# Designing a nanobody against a BolA family transcriptional regulator

The target, a BolA family transcriptional regulator from a Pelagibacteraceae bacterium: MNLDNIKILLQDISQFEILEIIDNSAKHKGHTGVENSSTMLTHVELRILNKNNLNKIDIHRTIHKKLDSVFKFGLHSLEIKISNR

The starting nanobody: QVQLQESGGGLVQAGGSLRLSCAASGRTDSIGYMGWFRQAPGKEREFVTAIYTFGSRTNYADSVKGRFTISRDNAKNTAYLQMNSLKPEDTAVYYCAGLDYSRTFDPDKFEYWGQGTQVTVSS

This is the structural model for those sequences.
Amino acid sequence: MNLDNIKILLQDISQFEILEIIDNSAKHKGHTGVENSSTMLTHVELRILNKNNLNKIDIHRTIHKKLDSVFKFGLHSLEIKISNR
Amino acid sequence: QVQLQESGGGLVQAGGSLRLSCAASGRTDSIGYMGWFRQAPGKEREFVTAIYTFGSRTNYADSVKGRFTISRDNAKNTAYLQMNSLKPEDTAVYYCAGLDYSRTFDPDKFEYWGQGTQVTVSS
């Protein structure tokens, strides 16, 4: 599971825009005891543009539904940052 | 405000089953994870299980995998803990807990808590 898989899972979202998908897995290696596994996508940050003023809870729900399979493949952390500009 | 109320605790024989419920009220749409912790006398409170409230994603402590199942009824804002094959070491006060929708899953960051319900497993 890699960032391209996440992009594909999110590609049909029309309600808001995905500005950036960031792999933060390397920043947390020492914290979790995770070895140098390049196949382990454990920590992802999404940056979202909410230009349609959607409810933030609904944005979180939509993204979590789309990425449910990624959590099954080892994603531990999904951080969602929402901006309006 | 979020309020959590547990029910279903009691006395059960080893090998038996028990089902706990946790009803959420108040700003329930802000709850991302609901789950259960337990605390035995003289021990630290420990994570048991949690479920993401808008999906099927679950987390289990190793000690309960295969014996305990968490589920949720979103229409009732209620989480359930089905406890099967109970052992005396499962004896504890069980606390319902919740984690805000904006937070990543972390057992150390649960912020909403119920008052607890006693589960006692006799041999």
């Amino acid at each position: 599971m890699n960032l391209d898989n996440i992009k594909i899972l999110l590609q049909d979202i029309s309600q808001f825009e995905i500005l950036e998908i960031i792999d933060n897995s390397a920043k947390h290696k020492g914290h979790t005891g995770v070895e140098n596994s390049s196949t382990m996508l454990t920590h992802v940050e999404l940056r979202i543009l909410n230009k349609n003023n959607l409810n933030k809870i609904d944005i979180h729900r939509t993204i979590h539904k789309k990425l449910d399979s990624v959590f099954k493949f080892g994603l531990h952390s999904l951080e969602i940052k929402i901006s309006n500009r | 405000q979020v309020q959590l109320q547990e029910s279903g605790g009691g006395l059960v024989q080893a090998g038996g089953s028990l089902r706990l419920s946790c009803a959420a009220s108040g700003r329930t749409d802000s709850i991302g994870y609901m789950g259960w912790f337990r605390q035995a006398p003289g021990k630290e409170r420990e994570f048991v299980t949690a479920i993401y409230t808008f999906g099927s994603r679950t987390n289990y402590a190793d000690s309960v995998k295969g014996r305990f199942t968490i589920s949720r009824d979103n229409a009732k804002n209620t989480a359930y803990l089905q406890m099967n094959s109970l052992k005396p070491e499962d004896t504890a006060v069980y606390y319902c807990a919740g984690l805000d929708y904006s937070r990543t899953f972390d057992p150390d960051k649960f912020e909403y808590w119920g008052q607890g319900t006693q589960v006692t497993v006799s041999s």

Residues are numbered sequentially along each chain, not by an antibody scheme. The target site has a helical face (K56, I57, H60, R61, H64, K65, D68 and F71), with loop residue H76 and strand residues S77 and L78 nearby.

In the binder's CDR2 loop, Y52 lies against target H64 and F54 against target R61, while R57 reaches target H64, D68 and F71. In CDR3, Y101 covers target K56, I57 and H60, and T104 meets the strand. All structures here are modeled, and every effect on binding is an estimate that no experiment has tested.

## F to W at position 54

Introduce F to W at position 54 and what you get is essentially no shift in predicted binding. The larger ring keeps the contact with target R61 and also reaches I57, but the extra coverage brings no clear benefit. The starting design stays.

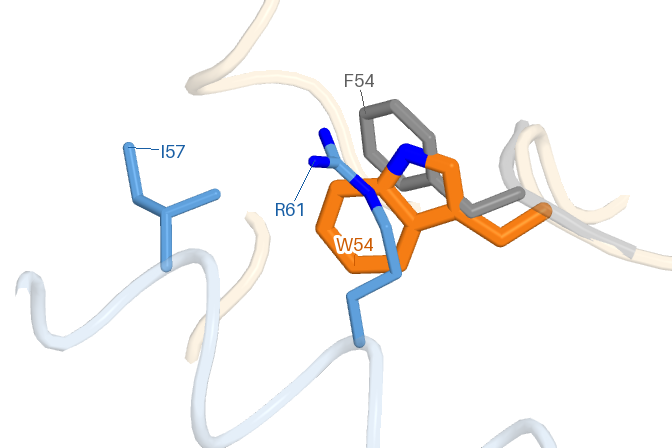
F to W at position 54, with the old side chain gray, the new one orange, and target I57 and R61 blue. Throughout, dashed lines are the polar contacts of just the one model drawn; the description keeps to bonds found in a majority of the models.

## R to Y at position 57

Looking at R to Y at position 57, the predicted verdict is unfavorable. Arginine forms a salt bridge with target D68, hydrogen bonds to H64 and rests against F71. The variant cannot be placed reliably, perhaps because neutral tyrosine cannot maintain the charge pair.

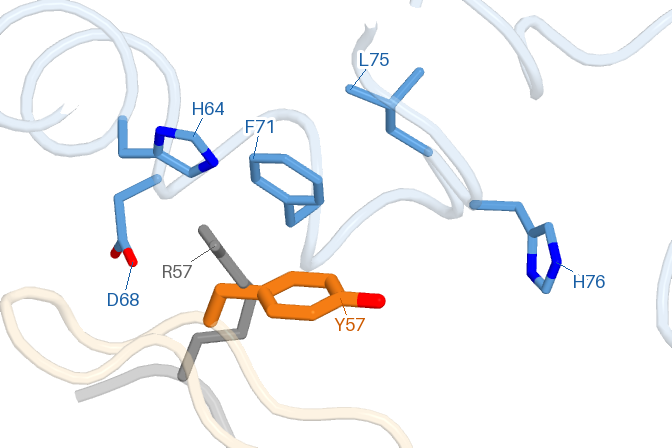
R to Y at position 57, near target H64, D68 and F71.

## D to S at position 29

Here is the call for D to S at position 29: predicted binding is sharply down. This CDR1 aspartate only grazes target I57 and R61, yet the variant has no dependable binding geometry. Attraction to the positive R61 may matter, but such light contacts do not explain so large a loss.

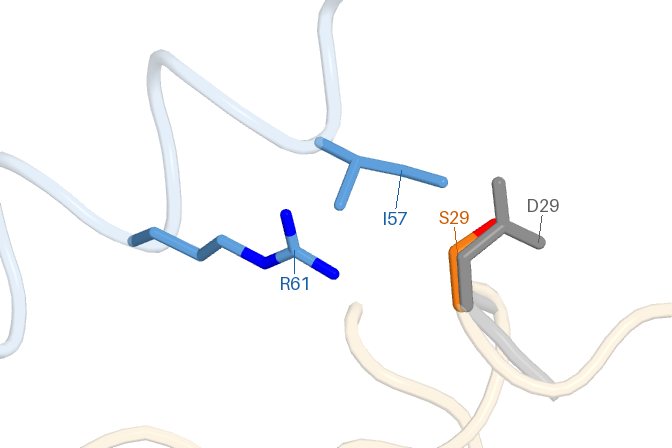
D to S at position 29, near target I57 and R61.

## D to E at position 29, Y to F at 52, Y to S at 101

The predicted binding call for these three replacements is a large loss. They lengthen the acid near target R61, remove a hydroxyl beside H64, and delete the ring covering K56, I57 and H60. Losing that ring is a plausible cause, but the variant's placement is uncertain and no replacement is isolated.

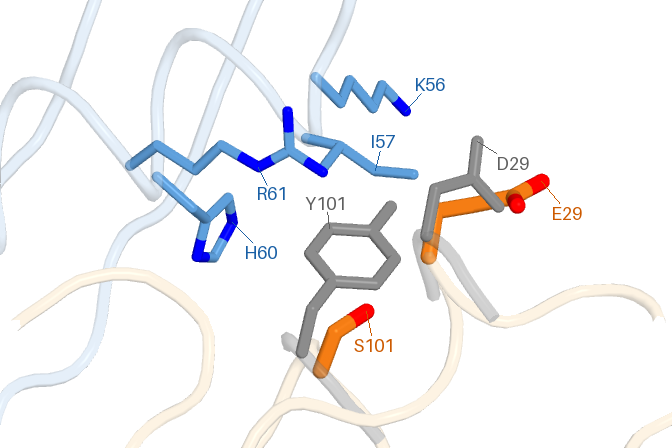
Y to S at position 101 and D to E at 29, laid onto the earlier design's pose beside target K56, I57, H60 and R61.

## F to W at position 54, R to F at 57, S to Y at 102

Introduce these three together and predicted binding declines. The binder gives up its charged partner for target D68 and adds bulk at position 102, where serine only brushes target H60. No reliable arrangement emerges to show which replacement is responsible.

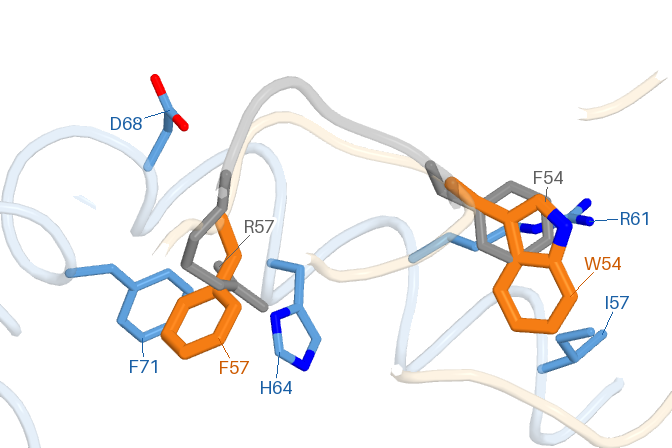
R to F at position 57 and F to W at 54, with target I57, R61, H64, D68 and F71.

## G to T at position 55

For G to T at position 55, the computed verdict is favorable. Glycine makes no lasting contact, whereas threonine sits against target H64, K65 and D68 and hydrogen bonds to D68. A small polar side chain seems to fill unused space along the helix.

Binder Y52 also gains a hydrogen bond to target H64, and F54 reaches target H60, although T104 loosens its hold on the strand. This variant becomes the best design so far.

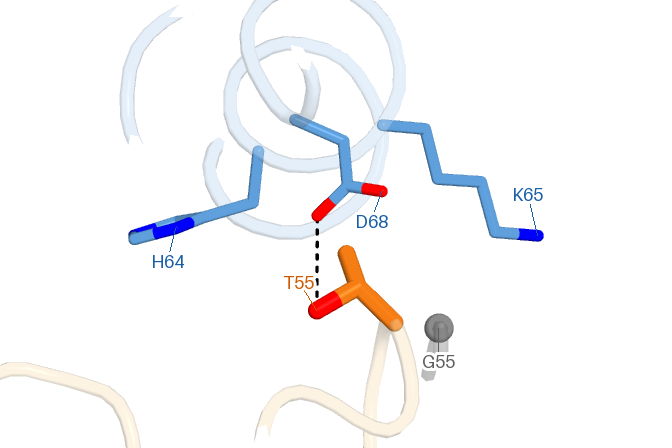
G to T at position 55, beside target H64, K65 and D68.

## S to L at position 30, Y to W at 52, T to S at 104

Here is the call for this combination: predicted binding is down. Binder L30 still only skims target I57, and W52 keeps tyrosine's interactions with target H64. S104 hydrogen bonds to target S77 and the L78 backbone, while T55 loses contact with target H64. Added hydrogen bonds do not guarantee a gain, and the cost cannot be assigned to one replacement.

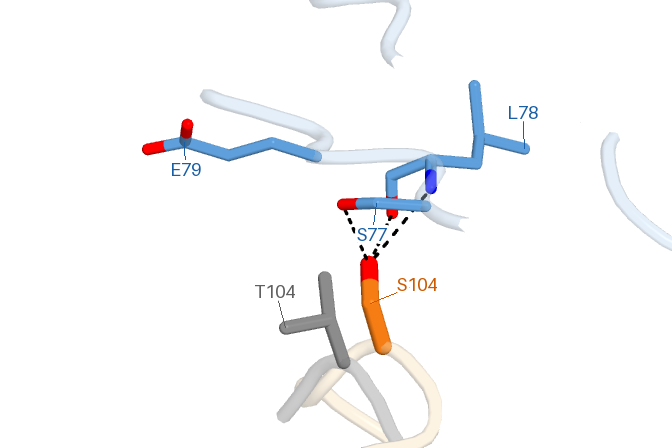
T to S at position 104, beside target S77, L78 and E79.

## F to Y at position 54

The modeled binding call for F to Y at position 54 is a loss. The ring keeps target R61 but trades H60 for K65. Target D68 gains hydrogen bonds from binder S56, yet loses its hydrogen bond to T55 and its salt bridge to R57. One added hydroxyl appears to rearrange the loop's contacts for the worse.

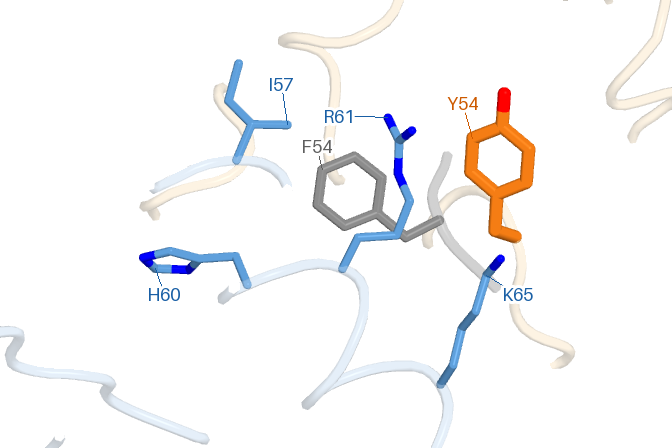
F to Y at position 54, with target I57, H60, R61 and K65.

## Y to H at position 52, F to W at 54, S to T at 102

Introduce this trio and what you get is an improvement in predicted binding. Binder W54 spans target I57, H60, R61 and H64, where phenylalanine meets only H60 and R61. H52 stays against target H64 without the hydrogen bond, and T102 remains peripheral. Binder D29 settles against target I57, and T104 regains the strand.

Tryptophan alone was neutral in the starting design, so any benefit from it may depend on neighbors such as T55 or the smaller H52. All three replacements are carried forward.

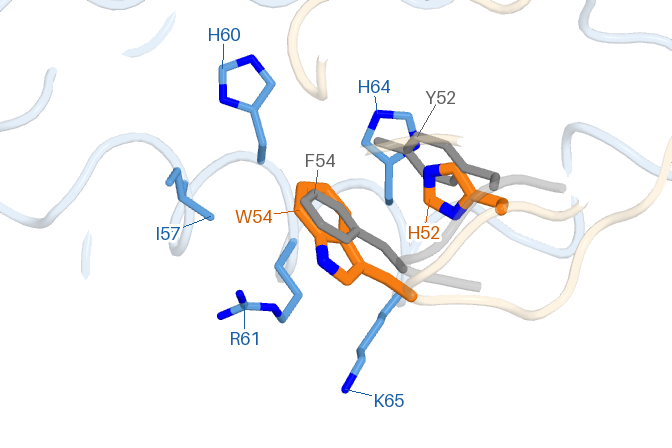
F to W at position 54 and Y to H at 52, with target I57, H60, R61, H64 and K65.

## W to Y at position 54, T to E at 55, T to S at 102

Looking at these replacements, the predicted verdict is strongly unfavorable. The broad ring at 54 shrinks, and a negative charge takes the place of the threonine beside target D68. Repulsion between the two acids is a reasonable guess, but the replacements come together and the variant has no trustworthy placement.

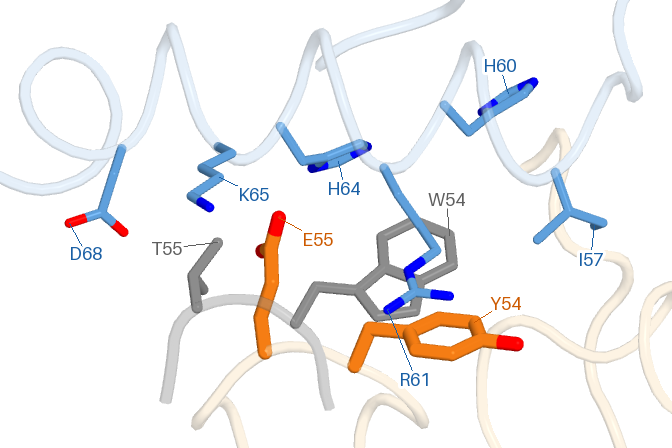
W to Y at position 54 and T to E at 55, with target I57, H60, R61, H64, K65 and D68.

## T to V at position 102

Here is the call for T to V at position 102: expected binding is down. Valine swaps a hydroxyl for a methyl group and lies against target H60, which threonine only brushes. The closer contact does not explain the decline, though this position may prefer a polar group.

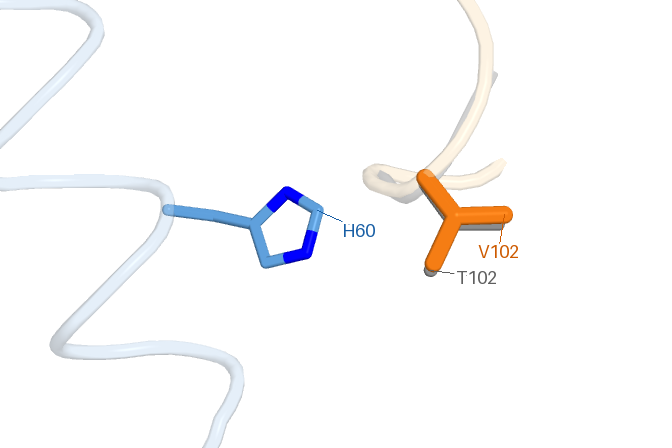
T to V at position 102, beside target H60.

## R to F at position 57

The predicted call for R to F at position 57 is a loss. Phenylalanine keeps target F71 and adds H76, but cannot form the salt bridge with D68. Binder S56 gains hydrogen bonds to target D68 and T55 reaches target F71, while D29 leaves target I57 and T104 loses its bond to the target L78 backbone. As with tyrosine, aromatic contact seems a poor exchange for the charge pair.

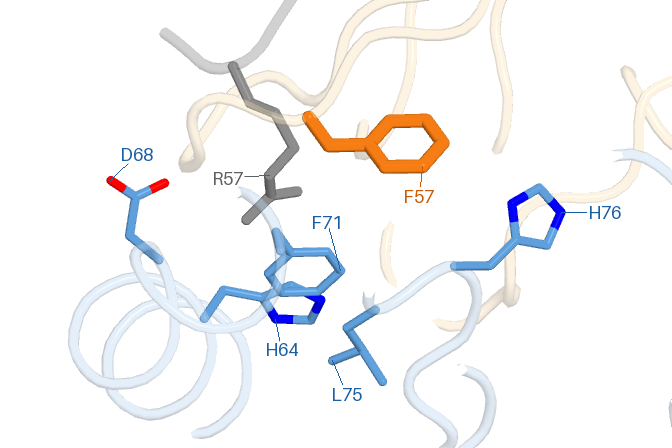
R to F at position 57, with target D68, F71 and H76.

## R to P at position 57

Introduce R to P at position 57 and predicted binding falls steeply. Proline has neither the charge for target D68 nor arginine's reach toward F71, and the variant cannot be positioned with confidence. Its constrained backbone may also distort CDR2, which would explain why the loss exceeds those of the aromatic replacements.

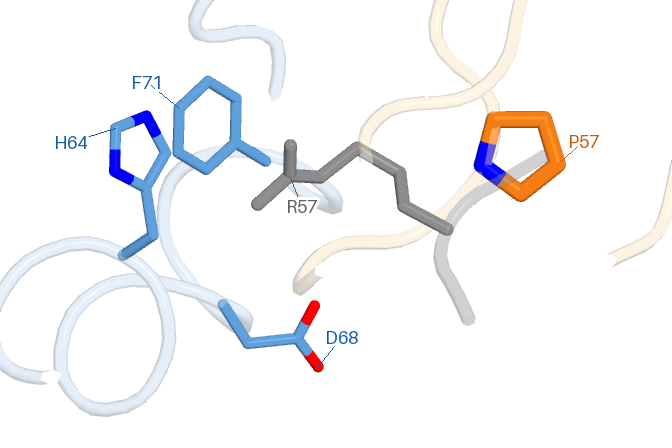
R to P at position 57, near target H64, D68 and F71.

## H to Y at position 52, T to G at 55, K to R at 109

For this set, the computed verdict is strongly unfavorable. Glycine gives up threonine's contacts with target H64, K65 and D68, and binder W54 loses target H60 and H64. Y52 still meets target H64, while neither residue at 109 makes steady contact. The result fits the idea that W54 needs its neighbors, without isolating which one.

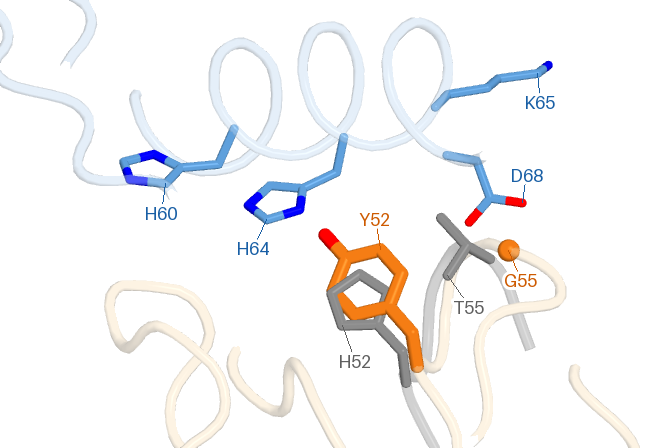
T to G at position 55 and H to Y at 52, with target H60, H64, K65 and D68.

## T to N at position 104

Here is the call for T to N at position 104: predicted binding is up. Threonine touches target S77 and hydrogen bonds to the backbones of H76 and L78. Asparagine drops the H76 bond, keeps the L78 bond, adds one to S77 and lies against both strand residues.

Its amide, both a donor and an acceptor, appears well suited to the strand. Although binder D29 loses its contact with target I57, this becomes the best design so far.

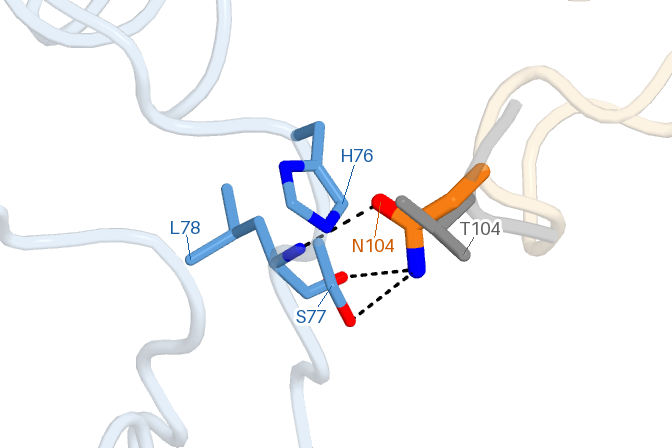
T to N at position 104, beside target H76, S77 and L78.

## T to L at position 55

The predicted binding call for T to L at position 55 is a large loss. Threonine here rests against target D68, whereas leucine meets H64 and K65. Binder H52 loses target H64 and W54 loses target I57 and H60, although D29 regains target I57. The bulkier, nonpolar side chain probably pushes its neighbors off the helix.

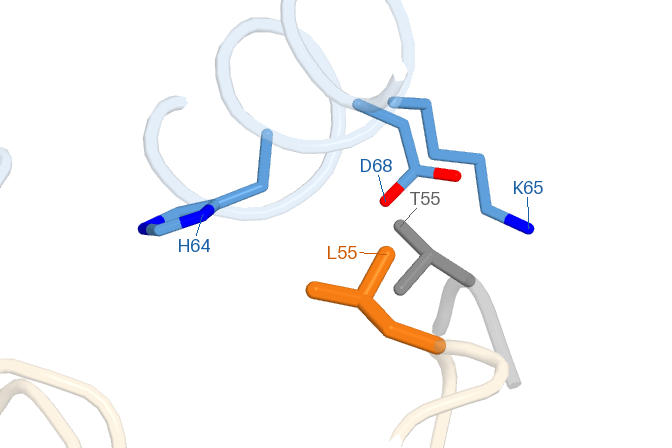
T to L at position 55, beside target H64, K65 and D68.

## The final design

The best design overall is the variant that introduces N104. It carries Y to H at position 52, F to W at 54, G to T at 55, S to T at 102 and T to N at 104. Its predicted binding is far better than that of the starting design, and its interface is modeled with moderate confidence.

The final sequence: QVQLQESGGGLVQAGGSLRLSCAASGRTDSIGYMGWFRQAPGKEREFVTAIHTWTSRTNYADSVKGRFTISRDNAKNTAYLQMNSLKPEDTAVYYCAGLDYTRNFDPDKFEYWGQGTQVTVSS

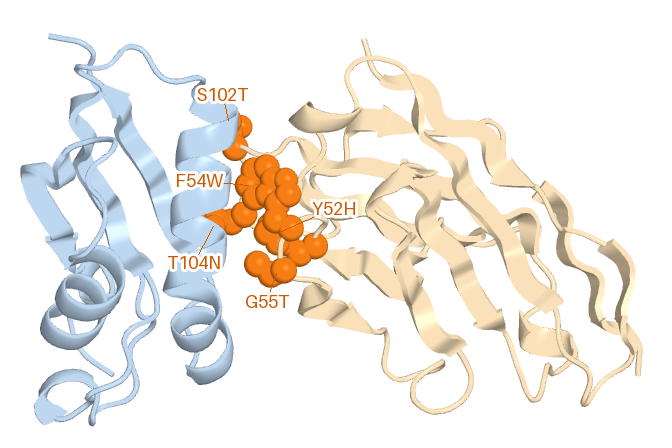
The final complex, with the target pale blue, the binder pale orange, and side chains that differ from the start as orange spheres.

## What this target wants from a binder

Along the target's helical face, the predictions favor a broad aromatic ring at binder position 54, a small polar residue at 55 and a positive charge at 57. W54, accompanied by H52, covers the target from I57 to K65, while T55 and R57 both engage target D68. At the strand, they favor the hydrogen-bonding amide of N104. They also support keeping D29, a small polar residue at 102 and the ring of Y101, though Y101 is only ever replaced in combination.

The predictions disfavor aromatics or proline at 57, tyrosine at 54, serine at 29 and valine at 102. At 55, they disfavor glycine, leucine and probably an acid. Across the interface, they favor judging a side chain by what happens to its neighbors' contacts as well as its own.